Target, the RNA polymerase II subunit RPB7: MSRDIVIHPKYLGPQLNQFIQRRLLLEVEGKCDGVYGFIIAVTTIDHIGLGKITVGQGFVSYPLNFKAVVFRPFKGEVLDAVVEKVNNVGIFAQAGPLMCFISRYNIPDTIQFDPSGGQPCYKSQNEESVIKEGDAIRLRLINIRVELNEISAAATIREDYLGKL

Starting binder, a nanobody numbered sequentially along its chain: EVQLVESGGGQVETGGSLRLSCQASGSTSSIYTMAWFRQRPGKEREFVATIIVFLGRATYGSSVKGRFTISRDNAKSTVYLQMNSLKPEDTAVYYCYAQGRRSSSWGQGTQVTVSS

Modelled complex:
């Protein structure tokens, strides 16, 4: 992977390489790349190129080559996620950096939205299954949406091995 | 904010084993990966191993693959690094790293010394 890292002249000195490396981590880790998916961790900085001074600003641009551990979600993948929000249209859950939406059509018919009480949830008639904010669930990805620097997914819990953990 | 505390470092002979621990505390529910890095004397910080929490997938640096194993205790928000077949080249300060949705954190490091 490659990135140009721009450095203010005041950081030019004996710790320059350390600052460049820290700036790279801040710019790429936890971010989504439409080609590679989510960048989880930079593992190796293969090359720090020669700095190029930008005209009129005095900033220095350094080309970097690096390797990273990535996560690119795919259709059919089964993930564990944490419920972030529930409402009458479905369940919003986070599988690490990936936002997953489970529409009410992908929730078993036996589990219905209940807005009553102090916290909205999805619950069964016998109340043996309750899904609310903060709960851990197992879901299967059914569609991956890739937009500019963003990846999200639609998911289902309609199968017996899916749902609340 | 997440705080990381490493332990288990020390001195060991070539061919020996050590197990490092990293305890995470604070807002640990947002962490989706934990990793080990090391800095050998006179060298830049280098990747050792990572575990992606929500997948349970481990990835290793080429210099340690087959010798080191990363693992995690989900209930205690703790990651371990089992280091086997240690070599003098593994002498370094080992740093724990955690990446979450809102922030990343580094530990203070633990010294590992492998003698001949």

The site is a largely nonpolar patch of RPB7 strands and loops, including I40, V69, F71, A95, G96 and P97, with acidic E29 nearby. All structures and binding outcomes here are computed, and none has been measured. Mutations always refer to the binder, and each trial is compared with the template, the best design so far.

Trial 1 combines I52F and F54R in CDR2, where I52 rests on target V69 and F54 covers F71, A95, G96 and P97. The calculation strongly disfavors the pair and finds no reliable pose. Extra bulk or a charge on this nonpolar surface could be responsible.

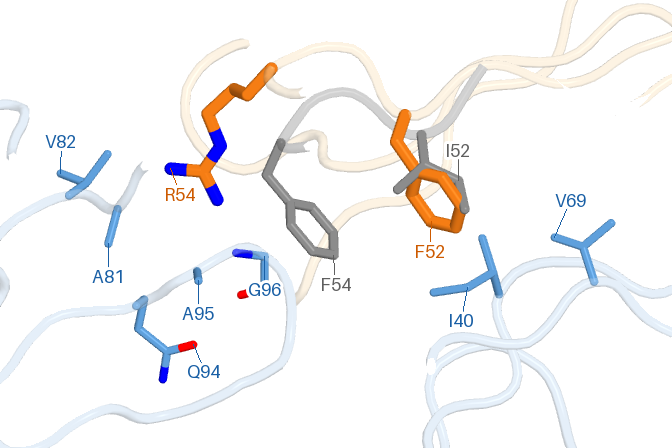
I52F and F54R overlaid on the earlier pose near target I40, V69 and A95, with old side chains gray, new ones orange and target residues blue. Throughout, dashed lines are the polar contacts of just the one model drawn; the text counts only contacts that most of the models share.

Trial 2 makes Y32S in CDR1, removing a ring that lies against target I40, G96 and P97. It is disfavored, and the binder's placement becomes uncertain. Serine probably covers too little of the patch.

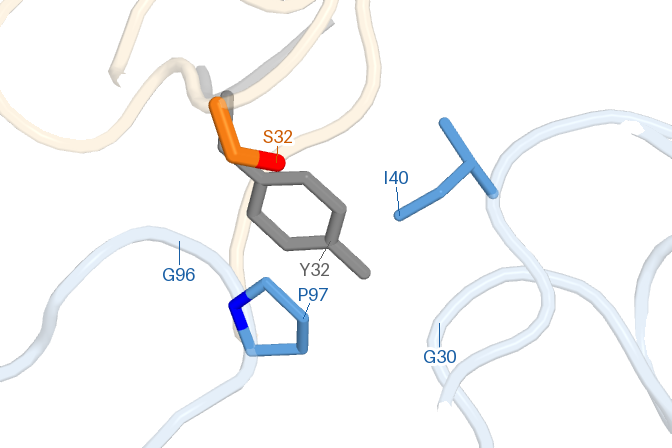
Y32S beside target I40, G96 and P97.

Trial 3 pairs T50G with F54N. T50 only grazes target V69, while F54 spans F71 and the A95 to P97 stretch. The pair is heavily disfavored, with no dependable pose. Both mutations remove nonpolar surface, and glycine may also loosen the strand.

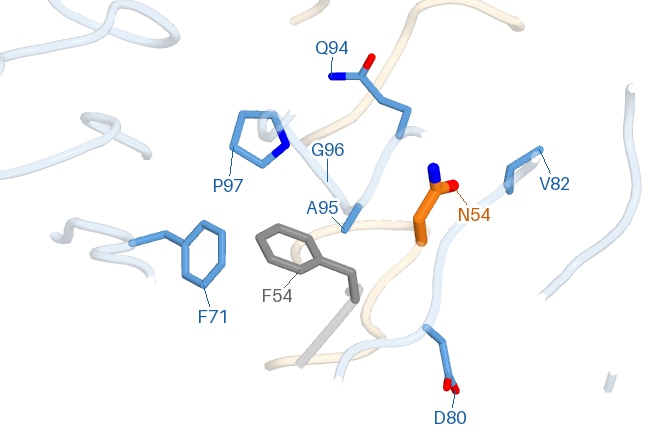
F54N near target F71, A95, G96 and P97.

Trial 4 tests Y97H in CDR3, where tyrosine hydrogen-bonds to target E29. The calculation is about indifferent, and the template stays. Histidine holds no steady contact, and binder T59 and R101 lose theirs, so the tyrosine's bond seems to contribute little.

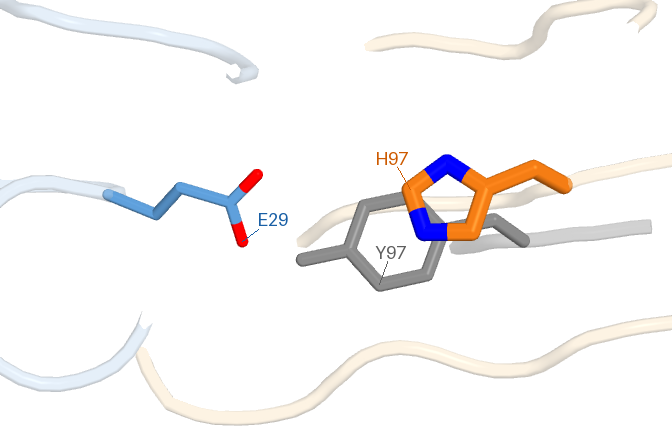
Y97H with target E29.

Trial 5, Y32V, again replaces the ring over target I40, G96 and P97. It is strongly disfavored and yields no convincing pose. Taken with serine, this suggests that the position needs tyrosine's reach or flat face more than nonpolar character alone.

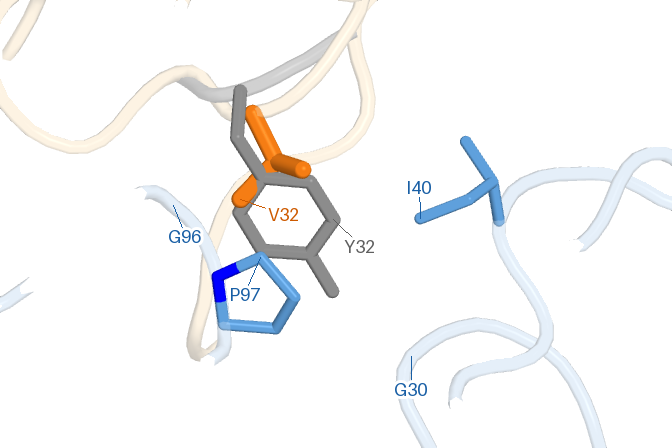
Y32V beside target I40, G96 and P97.

Trial 6 introduces F54T and Y97R, replacing the ring on target F71 and A95 to P97 and the hydrogen-bond partner of E29. The calculation strongly favors this design, which becomes the template. T54 hydrogen-bonds to the backbone of G96, and R97 forms a salt bridge with E29. The pose shifts, bringing binder framework residues F37, R45 and F47 onto target L25, Q21 and A41, while Y32 leaves I40. The new polar anchors plausibly set this orientation, though their shares cannot be separated.

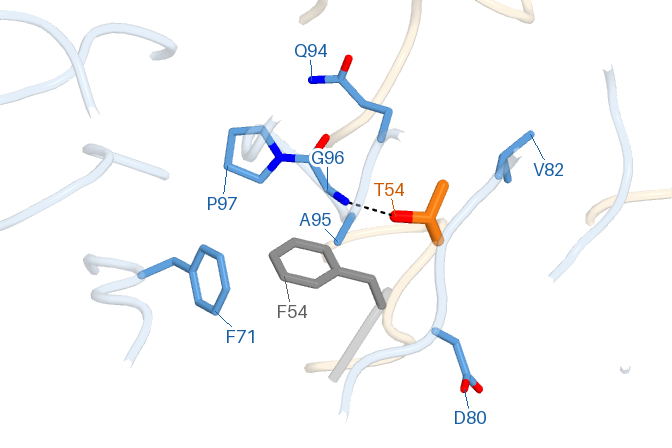
F54T near target F71, D80 and G96.

Trial 7 makes L55I and S104Y. L55 now sits against target F71, L79, A95 and G96, and S104 just brushes L26. The pair is favored and carried forward. I55 keeps all but the G96 contact, while Y104 lies on L26 and E29 and hydrogen-bonds to the latter. Binder T54 and R97 gain bonds to the backbones of target D80 and I40. Tyrosine appears to fill unused space, but isoleucine may also help seat CDR2.

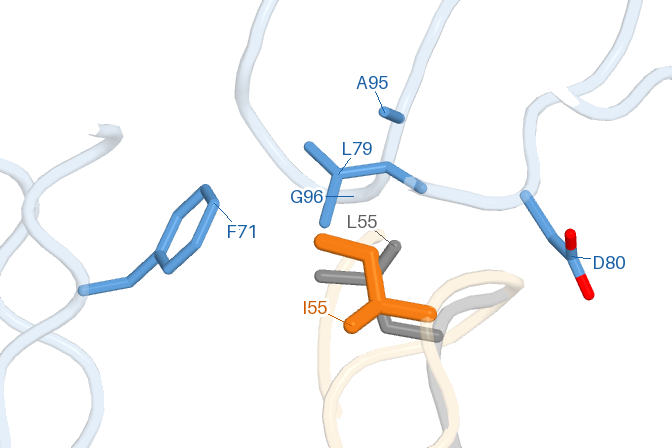
L55I against target F71, L79 and A95.

Trial 8 tries T54R and I55S, where T54 bonds to the target backbone at D80 and G96, and I55 contacts F71, L79 and A95. The result is strongly disfavored, and no pose is trustworthy. A long arginine is unlikely to reproduce those close bonds, and serine offers little to a nonpolar cluster.

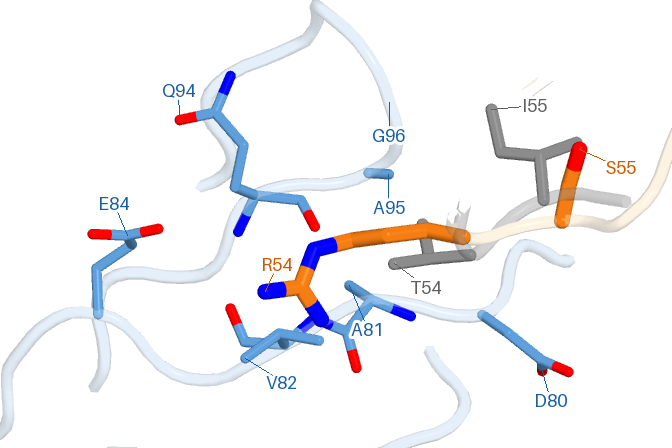
T54R and I55S overlaid on the earlier pose near target D80, A95 and G96.

Trial 9 joins Y32S to Q99D. Y32 rests on target G96 and P97, while Q99 lies against E29 and G30 and bonds to their backbone. The calculation disfavors the change. S32 still reaches G96 and P97, but D99 gives up the glutamine's contacts and only skims I40. Aspartate is shorter and may be repelled by E29, although serine was already disfavored alone on the earlier template.

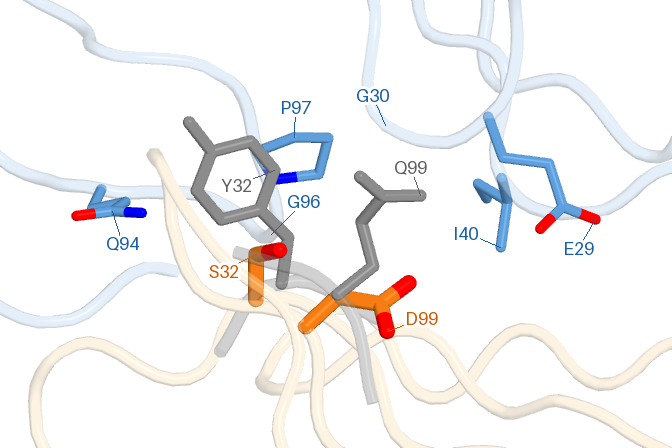
Y32S and Q99D near target E29, G30, G96 and P97.

Trial 10 restores two starting residues with T54F and Y104S, replacing the partners of target D80 and G96 and of L26 and E29. This reversal is disfavored. F54 regains its nonpolar contacts and bonds to D80 through its own backbone, but the G96 bond is gone and S104 makes no lasting contact. The pose moves, pulling binder F47 off A41 and V69. The recovered packing apparently does not offset these losses.

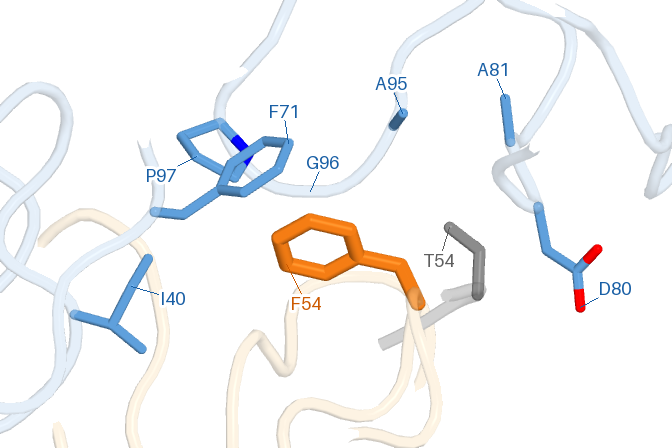
T54F among target F71, D80, G96 and P97.

Trial 11 combines T54I with R101G. T54 holds its backbone bonds, whereas R101 hardly reaches target Q94. The calculation disfavors the variant. I54 touches F71 and G96 without those bonds, G101 has no stable contact, and in the shifted pose binder I52 leaves F71 and I55 leaves L79. Isoleucine is branched like threonine but lacks its hydroxyl, a likely cost, though glycine's flexibility could also matter.

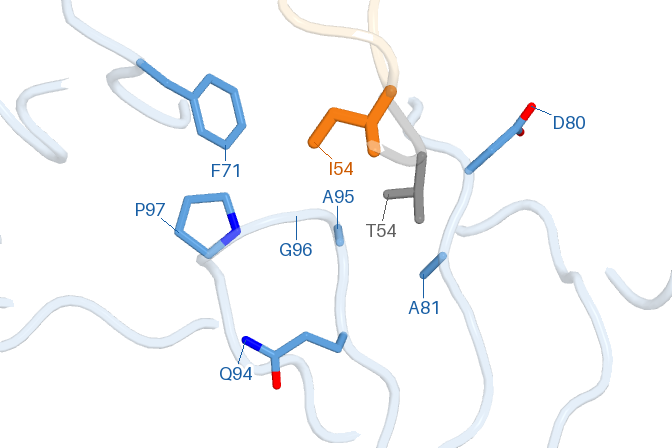
T54I near target F71, D80 and G96.

Trial 12 makes T54N and R97L, altering the links to target D80 and G96 and the arginine that engages E29 and the I40 backbone. It is strongly disfavored. N54 only grazes D80, A81, V82 and Q94, and L97 scarcely meets E29, which pairs with binder R45 instead. Leucine cannot form a salt bridge, and asparagine, although polar, seems to have the wrong geometry for threonine's bonds.

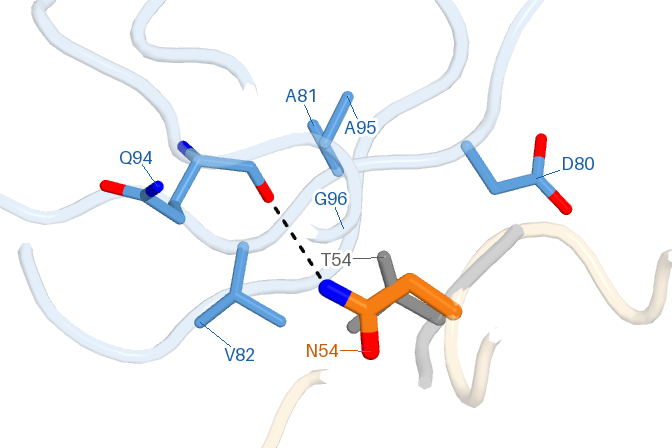
T54N near target D80, A81, V82 and Q94.

Trial 13 tests I52H, at a residue now nestled against target I40 and F71. The calculation strongly disfavors it and cannot place the binder with confidence. A polar ring probably fits poorly between these hydrophobic side chains.

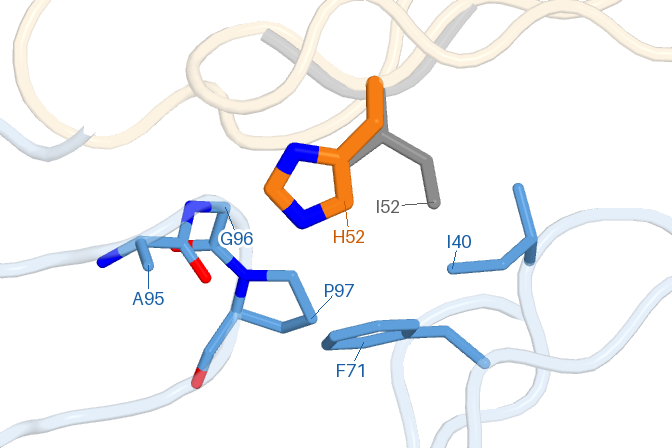
I52H overlaid on the earlier pose beside target I40 and F71.

Trial 14 is R101K, at the CDR3 residue that lightly touches target Q94. Lysine is favored and enters the template. It has no persistent target contact, but binder Y32 now leans on Q94 and R97 packs against E29. Its slimmer tip may leave Y32 more room, though no direct contact explains the gain.

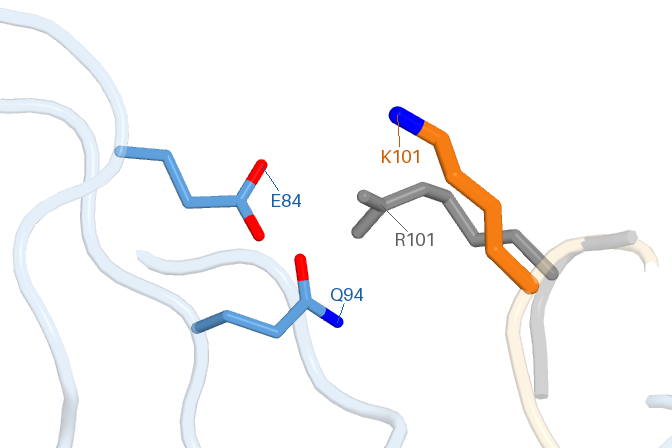
R101K near target E84 and Q94.

Trial 15 makes T50I, where threonine lies against target I40. The mutation is heavily disfavored. I50 contacts V69 instead, while binder F47 loses both A41 and V69. The larger side chain may crowd its neighbor off the target.

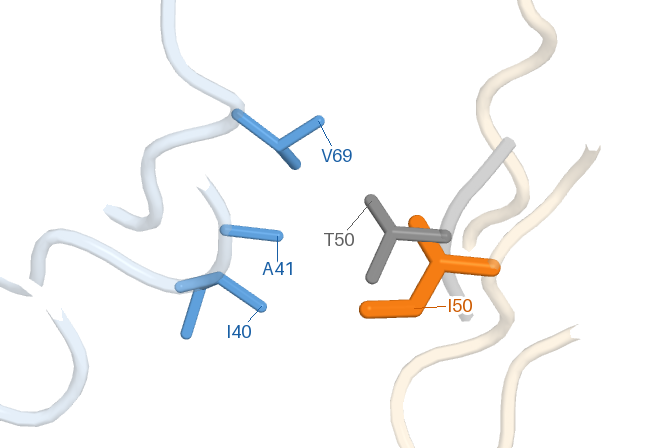
T50I near target I40, A41 and V69.

Trial 16 tries I52F alone, replacing the isoleucine on target I40 and F71. The calculation strongly disfavors it. F52 touches the same residues, but binder T50 loses I40, Y32 loses Q94 and T54 loses its bond to D80. Since histidine also fares badly, a ring here seems too bulky to let the surrounding residues settle.

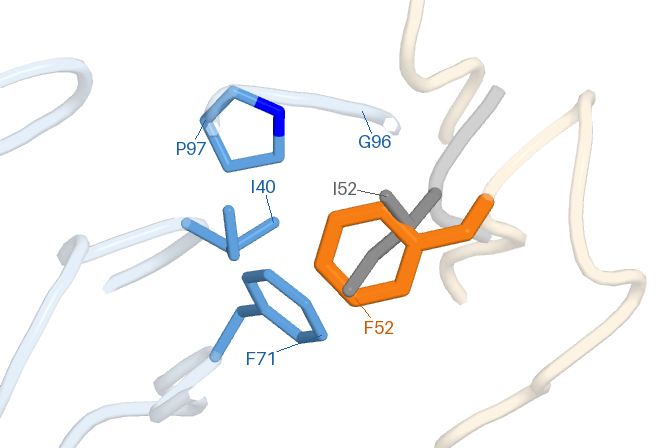
I52F against target I40 and F71.

The best design is the one from trial 14, carrying F54T, L55I, Y97R, R101K and S104Y. The calculation strongly favors it over the start and is confident in its interface.

Final sequence: EVQLVESGGGQVETGGSLRLSCQASGSTSSIYTMAWFRQRPGKEREFVATIIVTIGRATYGSSVKGRFTISRDNAKSTVYLQMNSLKPEDTAVYYCRAQGKRSYSWGQGTQVTVSS

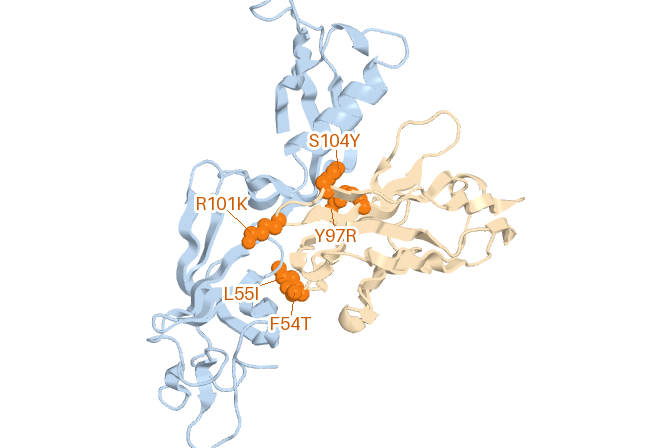
The final complex, with the target pale blue, the binder pale orange and the mutated side chains as orange spheres.

For RPB7, the predictions favor a closely fitted nonpolar center with polar anchors on either side. In the center, binder T50 and I52 suit target I40 and F71, I55 meets F71, L79 and A95, and the Y32 ring covers G96 and P97. Framework F47 extends the contact over A41, T43 and V69, F37 and W106 rest on L25, and R57 pairs with E77.

On one side, the preferred designs have a small hydroxyl-bearing residue, T54, bonding to the target backbone at D80 and G96. On the other, they surround target E29 with positive R97 and aromatic Y104, with neutral Q99 alongside on G30. These preferences come from paired mutations, so each is less certain individually. Lysine is preferred to arginine at 101, apparently for indirect reasons.

The predictions argue against rings at 52, added bulk at 50 and small residues at 32. More tentatively, they also argue against serine at 55, an acid at 99 and losing the polar anchors at 54 and 97.